# A nanobody against the peroxisomal coenzyme A diphosphatase NUDT7

Target, NUDT7 from Strongyloididae: MEDYEKDKQFLDMSFKPYLVNEKKTNLVNLKKVNASKAASILILLQYKDGDWHVLLTVRSVHLRRHPGEVAFPGGMVDKEDLNDPVKTALREGIEEIGLEINKIDIIGQLPWVRTRYNIIIHPIIGIIKENLILRLNKDEVSQYFTCPLSIFLKNDIYTTFNFNNFQFHSFQYKEYNIYGITAWILIKIAMIIYNKKPQFNLIKF

Starting nanobody: EVQLVESGGGLVQAGGSLRLSCVASGIDFGGSFLAWYRQPPGNERDWVATIEGDSTRYADSVKGRFTVSRDNAKNTLYLQMNSLEPEDTATYYCWDWYDFIWGQGTLVTVSS

Predicted starting complex, target first:
């Protein structure tokens, strides 16, 4: 109880300078930013084993797009979300991994990012207050794992590669290759939490 | 290399106005996600306003008084601050989310 309250206070303080809206979340106006669609991702953090950890998923190999890719829980905005990016992130978390929303707290919303496919992503930061018992939707998610957040600032498992004239950050954590927009976001989260520069140069996404 | 340089701060009486500028170099300004933050003395840095494309958003405490805008030809982000209050006293920073960099800041002091 007291350890959780200290952990939550640390995240509240660490993210506060970067949050878009301290008291409410907002969906970006797609026409004003000339984007095709919007999505939310859920960045779930927990302090354990002496370090911050992030929850990640491995997309089902049966999916048409990005099969087997490491990603945050999340997905596209739907009408039922009532233009609330937090509702989108939570709905997708429930659907994909059986998330028990009463076992997390929302810290806030980070600035949205644009993908190379002109999709706007709203990153939602949350903290896990009780160990989660997840139930995977195997049609969408094949695995989940937690990963020490500190590795995203270090160069020992880090590499870059070029594909179709794009350069990507890439991290090989155990059997998981974490790259692209997911890696790019994780680097920024680590920079915020540890207040440190990475041991490598940032790539413009 | 990406750099952000704020200017336009100063001392102003309550009810007054100021216009802050942030000149960016080394970035594609038209594709950037840009924001203004402020840090009141002895306090944490708070979000003020964000612009991406034509989309703007504001913190509740400044809504209706502050306007964020940009001039892509000049690579400059602006913050027009009207009806200033002593609580607006802070160092104001511009910020680029994609390159994750801050400017050096410009001090605004609002006297009673």
């Amino acid at each position: 109880m007291e350890d959780y309250e200290k952990d939550k206070q640390f995240l509240d303080m660490s993210f506060k300078p970067y949050l878009v809206n301290e008291k409410k979340t907002n969906l970006v106006n797609l026409k004003k930013v000339n984007a095709s669609k919007a999505a939310s991702i859920l960045i779930l953090l927990q302090y354990k084993d002496g370090d911050w950890h992030v929850l990640l998923t491995v997309r089902s190999v049966h999916l048409r797009r990005h099969p087997g890719e490491v990603a945050f829980p999340g997905g596209m905005v739907d009408k039922e979300d009532l233009n609330d990016p937090v509702k989108t992130a939570l709905r997708e978390g429930i659907e994909e991994i059986g998330l028990e929303i009463n076992k997390i707290d929302i810290i806030g919303q980070l600035p949205w990012v644009r993908t190379r496919y002109n999709i706007i992503i709203h990153p939602i930061i949350g903290i896990i207050k009780e160990n989660l018992i997840l139930r995977l939707n195997k049609d969408e998610v094949s695995q989940y794992f937690t990963c020490p957040l500190s590795i995203f600032l270090k160069n020992d498992i880090y590499t870059t590669f070029n594909f179709n004239n794009f350069q990507f950050h890439s991290f090989q954590y155990k059997e998981y290759n974490i790259y692209g927009i997911t890696a790019w976001i994780l680097i920024k989260i680590a920079m915020i939490i540890y207040n440190k520069k990475p041991q490598f140069n940032l790539i413009k996404f | 290399e990406v750099q952000l340089v704020e200017s336009g701060g100063g001392l102003v009486q309550a009810g007054g106005s100021l216009r802050l500028s942030c000149v960016a170099s080394g970035i594609d300004f038209g594709g950037s996600f840009l924001a203004w933050y402020r840090q009141p003395p002895g306090n944490e840095r708070d979000w003020v306003a964000t612009i991406e494309g034509d989309s703007t958003r504001y913190a509740d405490s400044v809504k209706g008084r502050f306007t964020v805008s940009r001039d892509n030809a000049k690579n400059t982000l602006y913050l027009q601050m009207n009806s200033l209050e002593p609580e607006d006293t802070a160092t104001y920073y511009c910020w680029d989310w994609y390159d994750f960099i801050w400017g050096q800041g410009t001090l605004v002091t609002v006297s009673s």

The starting nanobody sets aromatic side chains against target Y18, P111, W112, W184 and K188, with target R114 nearby. Numbering is sequential along each chain, not an antibody scheme. All structures and binding changes come from computational prediction rather than measurement.

Each mutant is built on the best design so far, called the template, and compared with it. Mutations are always in the binder.

## CDR3 and its neighbouring loops

Problem: Is the effect of G26→W/W97→D on affinity positive, negative or null?

Solution: Negative, by prediction. In the template, G26 grazes target K204, while W97 lies against target L110, P111, V113, W184 and K188. The mutant cannot be placed reliably. Aspartate probably suits that largely nonpolar patch poorly, but either mutation could be responsible.

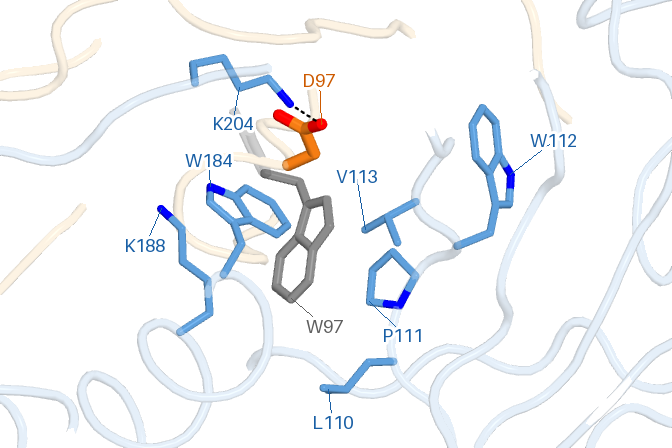
W97→D beside target P111, W184 and K188, with the old side chain gray, the new one orange and target residues blue. Only one of the repeated predictions is pictured each time, with dashes for its possible hydrogen bonds; the text goes by what most predictions agree on, which may be fewer bonds.

Problem: Is D28→T/W95→Y likely to gain or lose affinity?

Solution: It is predicted to lose affinity. Binder D28 only brushes target K204, whereas W95 rests on target Y18 and P111. A smaller ring may cover them less well, but there is no dependable mutant structure to check.

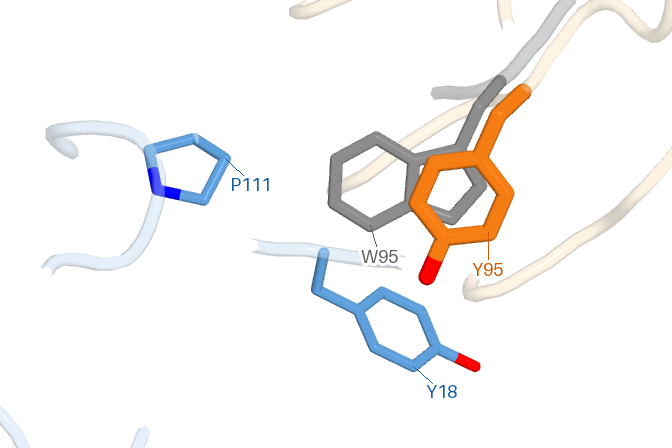
W95→Y beside target Y18 and P111.

Problem: Should I expect E52→Q to boost binding?

Solution: Yes, a boost is predicted, and Q52 enters the template. In CDR2, E52 touches target W112 and forms a salt bridge with R114. Neutral Q52 gives up the bridge and lies against target P111 and W112. The binder shifts, bringing its R57 onto target L19, so the benefit may come from better overall seating.

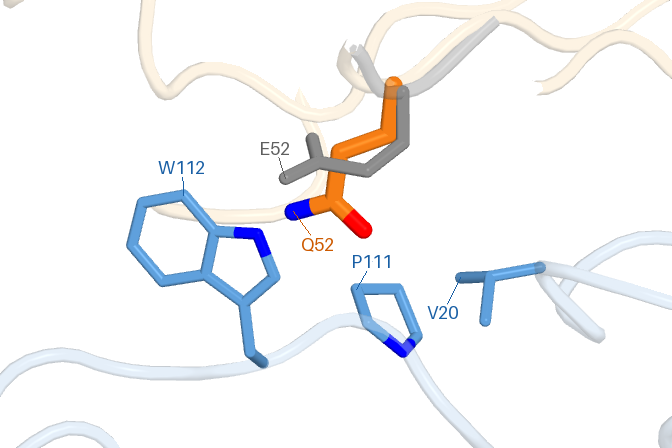
E52→Q near target V20, P111 and W112, with the old binder laid onto the new pose.

Problem: Does W97→F raise, lower or preserve binding?

Solution: It lowers predicted binding. The smaller CDR3 ring keeps target Y18, K188 and I192 but loses P111, and the hydrogen bond from its backbone to K188 disappears. Binder F33 also leaves target V20. These losses apparently outweigh a new bond from Q52 to the target's W112 backbone.

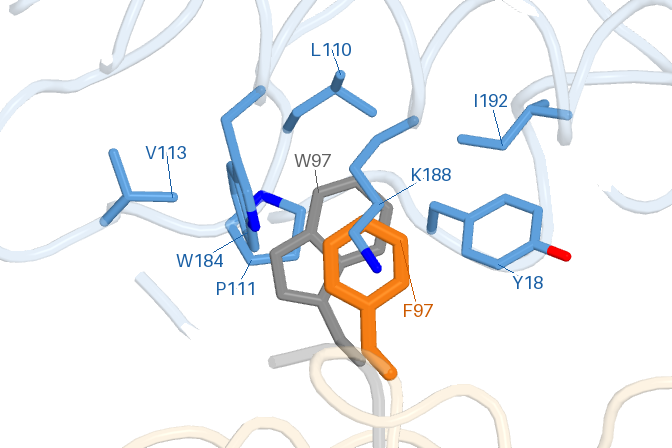
W97→F among target Y18, P111, K188 and I192.

Problem: Is the effect of R57→S/F100→W positive, negative or null?

Solution: Strongly positive for predicted affinity, and both mutations are kept. S57 gives up the arginine's contacts with target K16, L19 and V20. In CDR3, W100 retains target K188 and M191 and adds Y18 and L202, while binder D99 gains a hydrogen bond to the target's F205 backbone. The larger ring plausibly fills this surface better, though neither mutation is tested alone.

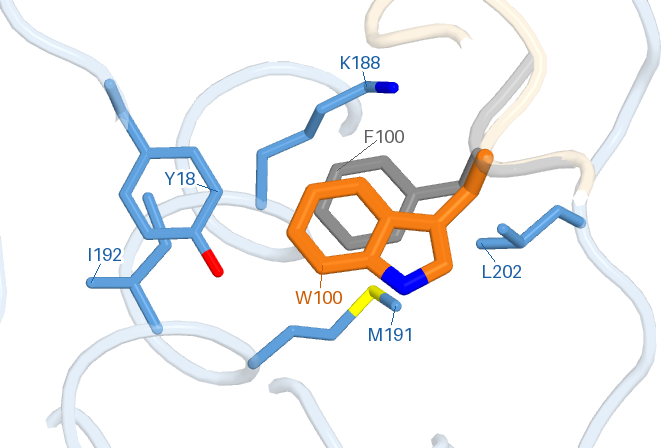
F100→W among target Y18, K188, M191 and L202.

Problem: Would W97→F/Y98→H be likely to gain or lose affinity?

Solution: A loss is expected. F97 keeps target Y18 and P111 but loses L110, K188 and I192. H98 preserves the tyrosine's hydrogen bonds and adds contact with target V113 and W184. Reduced packing at binder position 97 is a possible cause.

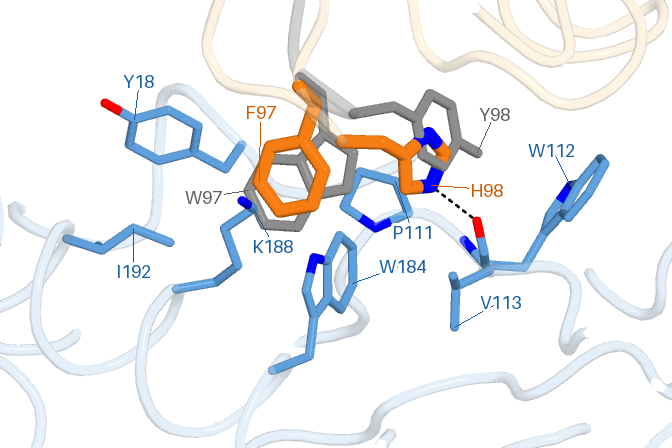
W97→F/Y98→H near target Y18, P111, W112 and W184.

Problem: Should I expect a boost from G31→L/W97→F?

Solution: Yes, a large one is predicted, and both mutations join the template. In CDR1, G31 hardly reaches target W112, but L31 nestles against target V33, W112 and R114. Binder D28 also gains a salt bridge to R114. F97 holds target Y18, P111 and K188 while losing L110 and I192. Since W97→F fares worse in its earlier settings, the added leucine packing may drive the gain, although it is never isolated.

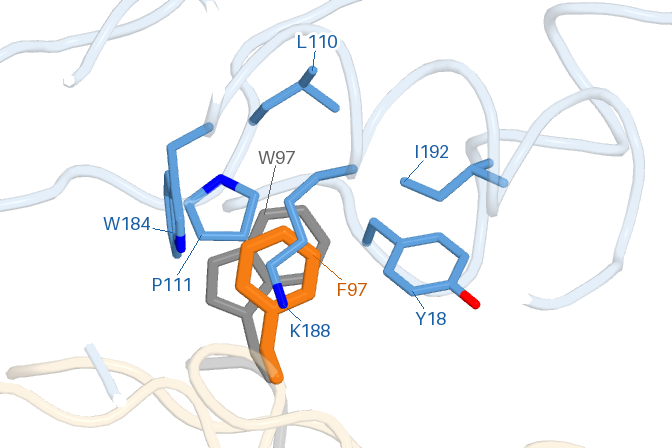
W97→F beside target Y18, L110, P111 and K188.

## Around target W112 and the target's C-terminal end

Problem: Does L31→R/Y98→R raise, lower or preserve binding?

Solution: It lowers modelled binding sharply, leaving no trustworthy placement. The template's L31 and Y98 together cover target V33, W112, V113, R114, W184 and F205. Two arginines near target R114 and K188 may replace that packing with charge repulsion.

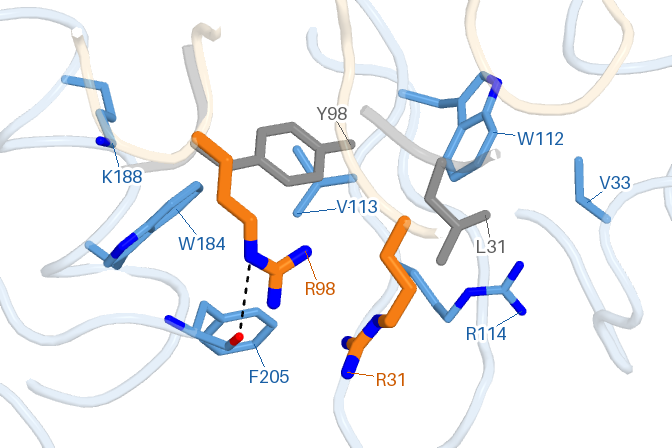
L31→R/Y98→R near target V33, W112, R114 and K188.

Problem: Is G26→D/D99→G positive, negative or null for affinity?

Solution: Strongly negative, as computed. D26 keeps its backbone bond to target K204 and adds a salt bridge there. G99, however, loses the aspartate's contact with target K204 and its hydrogen bond to the F205 backbone, and binder D28 loses its bridge to target R114. Glycine may also loosen CDR3.

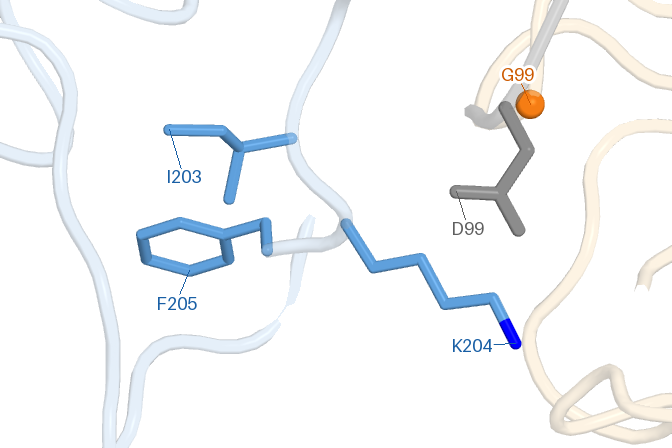
D99→G beside target I203, K204 and F205.

Problem: Is Q52→Y more likely to gain or lose affinity?

Solution: It is predicted to lose some. Y52 still hydrogen-bonds to target W112 and reaches V20, but lacks the glutamine's packing on P111 and W112 and its bond to the W112 backbone. Salt bridges to target R114 and K32 also vanish, suggesting that the bulky ring unsettles nearby loops.

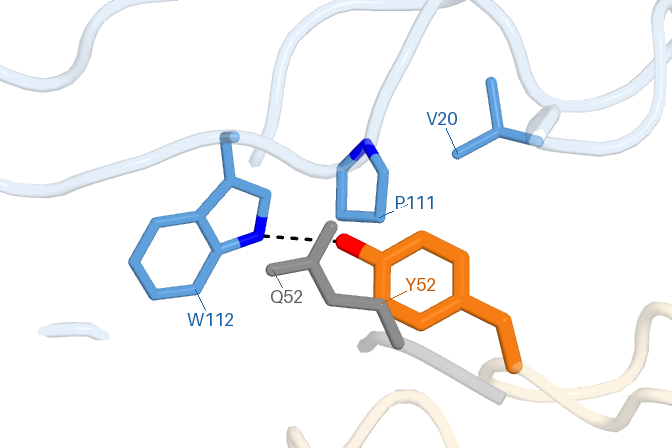
Q52→Y beside target V20, P111 and W112.

## The surface around target Y18 and P111

Problem: Should I expect D28→L/F33→D to strengthen binding?

Solution: No, expect a steep decline. L28 cannot form the salt bridge with target R114, and D33 abandons the phenylalanine's place on target Y18 and P111, merely skimming R114. The binder sits differently, perhaps because a charge pair and a nonpolar anchor go together.

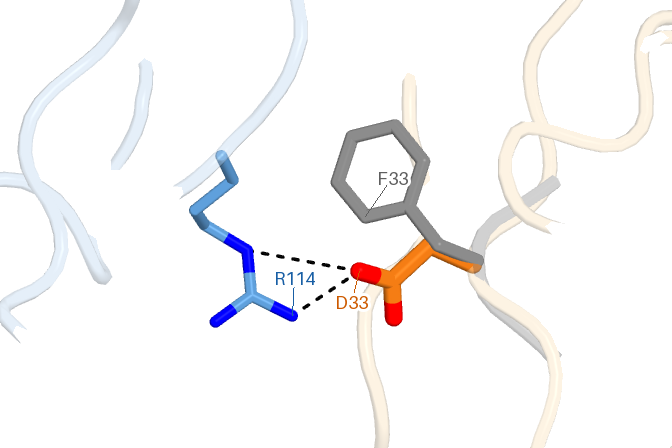
F33→D near target R114, with the old binder laid onto the new pose.

Problem: Does T50→D/F97→L raise, lower or preserve binding?

Solution: It greatly lowers predicted binding. D50 trades the threonine's hydrogen bond to the target's P17 backbone for a salt bridge with target K24. L97 keeps target P111 but loses Y18 and K188, which a flat ring may span better. Binder G26, D28 and F33 lose contacts too, and neither mutation can be blamed alone.

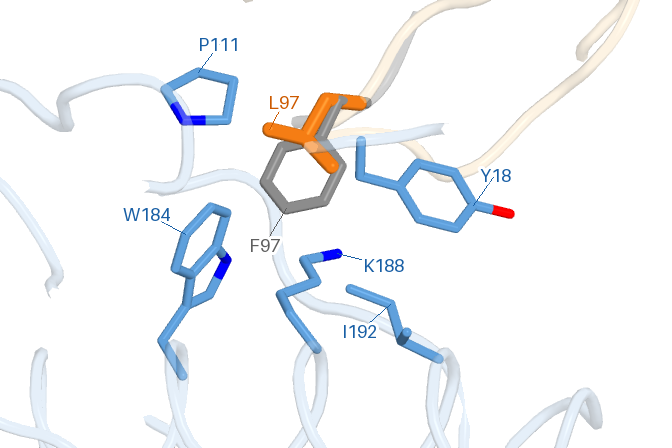
F97→L among target Y18, P111 and K188.

Problem: Is the effect of L31→I/Y98→H positive, negative or null?

Solution: About null in the prediction, so the template stays. I31 meets the same target residues as leucine. H98 keeps the hydrogen bonds to target W112 and K188 and the packing on V113 and W184. Losing its contact with target F205, along with binder D54's bridge to target K32, appears tolerable.

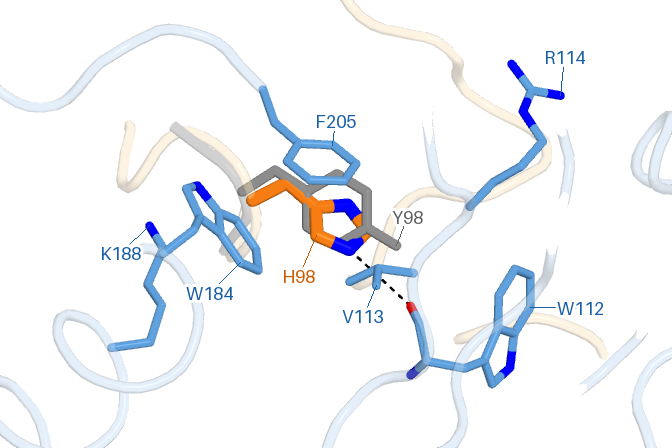
Y98→H near target W112, V113, W184 and F205.

Problem: Is F33→Y/Y98→F likely to gain or lose affinity?

Solution: A heavy loss is predicted. Y33 stays on target P111 but swaps packing on Y18 for a hydrogen bond to its backbone. Lacking a hydroxyl, F98 cannot bond to the target's W112 backbone, and it exchanges target F205 for P111. Either change could contribute.

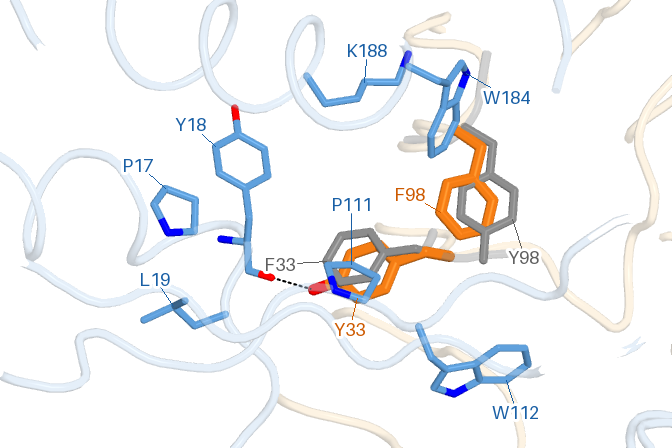
F33→Y/Y98→F near target Y18, P111, W112 and W184.

Problem: Should I expect F33→L/W95→Y to improve binding?

Solution: No, expect a large drop. Both template rings rest on target Y18, and F33 also meets target P111. Shrinking them together may leave Y18 poorly covered, but the mutant's placement is too uncertain to tell.

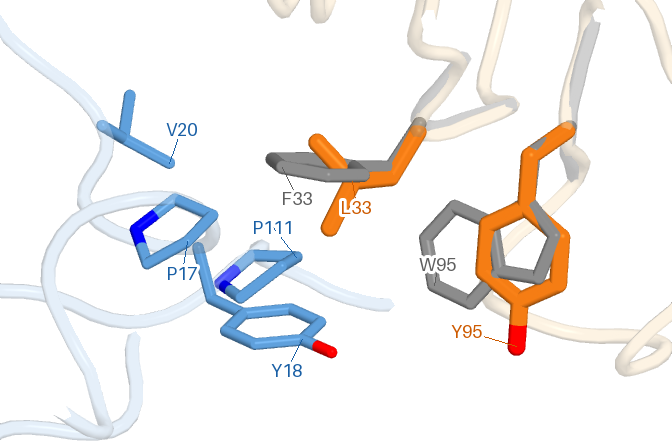
F33→L/W95→Y near target Y18 and P111, with the mutant laid onto the template's pose.

Problem: Does F33→Y alone raise, lower or preserve binding?

Solution: It lowers computed binding greatly. Y33 keeps target P111 but loses Y18. Binder W47, Q52 and S55 also lose contacts, although Y37 and W100 gain others. The added hydroxyl seems to fit poorly in this nonpolar spot.

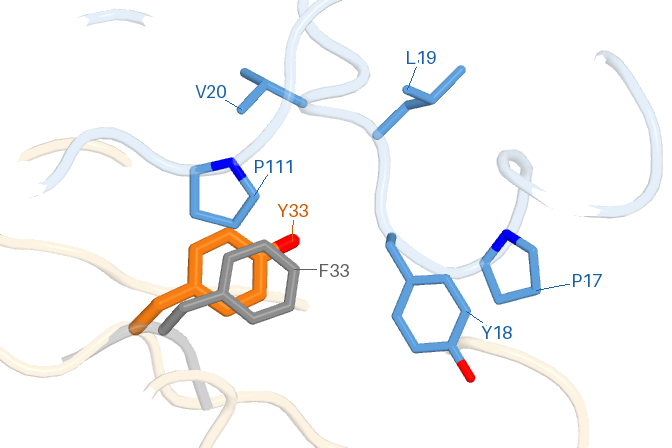
F33→Y among target P17, Y18, V20 and P111.

## The whole interface

The best design carries G31→L/E52→Q/R57→S/W97→F/F100→W. It is predicted to bind far better than the starting nanobody, with a confidently modelled interface.

Final nanobody: EVQLVESGGGLVQAGGSLRLSCVASGIDFGLSFLAWYRQPPGNERDWVATIQGDSTSYADSVKGRFTVSRDNAKNTLYLQMNSLEPEDTATYYCWDFYDWIWGQGTLVTVSS

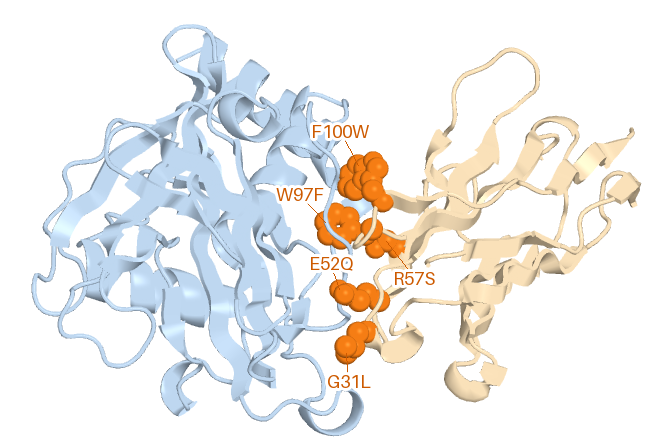
The final complex, with the target pale blue, the binder pale orange and side chains that differ from the start as orange spheres.

The predictions favor a binder that covers target Y18, P111 and K188 with aromatic rings, here F33, W95, F97 and W100, the last extending to target M191 and L202. Binder position 33 does best with phenylalanine among the residues tried. Position 97 depends on context: tryptophan wins the direct comparison, yet phenylalanine serves alongside L31.

Around target W112, they favor a branched nonpolar side chain at binder position 31, either leucine or isoleucine, and glutamine at 52. Position 98 appears to want a ring that can hydrogen-bond to the target backbone, such as tyrosine or histidine. At the edges, binder D28 and D99 look worth keeping for their bonds to target R114 and F205.

They disfavor tyrosine at binder positions 33 and 52. With less certainty, because the mutations come in pairs, they also argue against aspartate or leucine at 33 and 97, arginine at 31 and 98, tyrosine at 95 and glycine at 99. A new peripheral salt bridge does not rescue the mutants that lose packing on target Y18.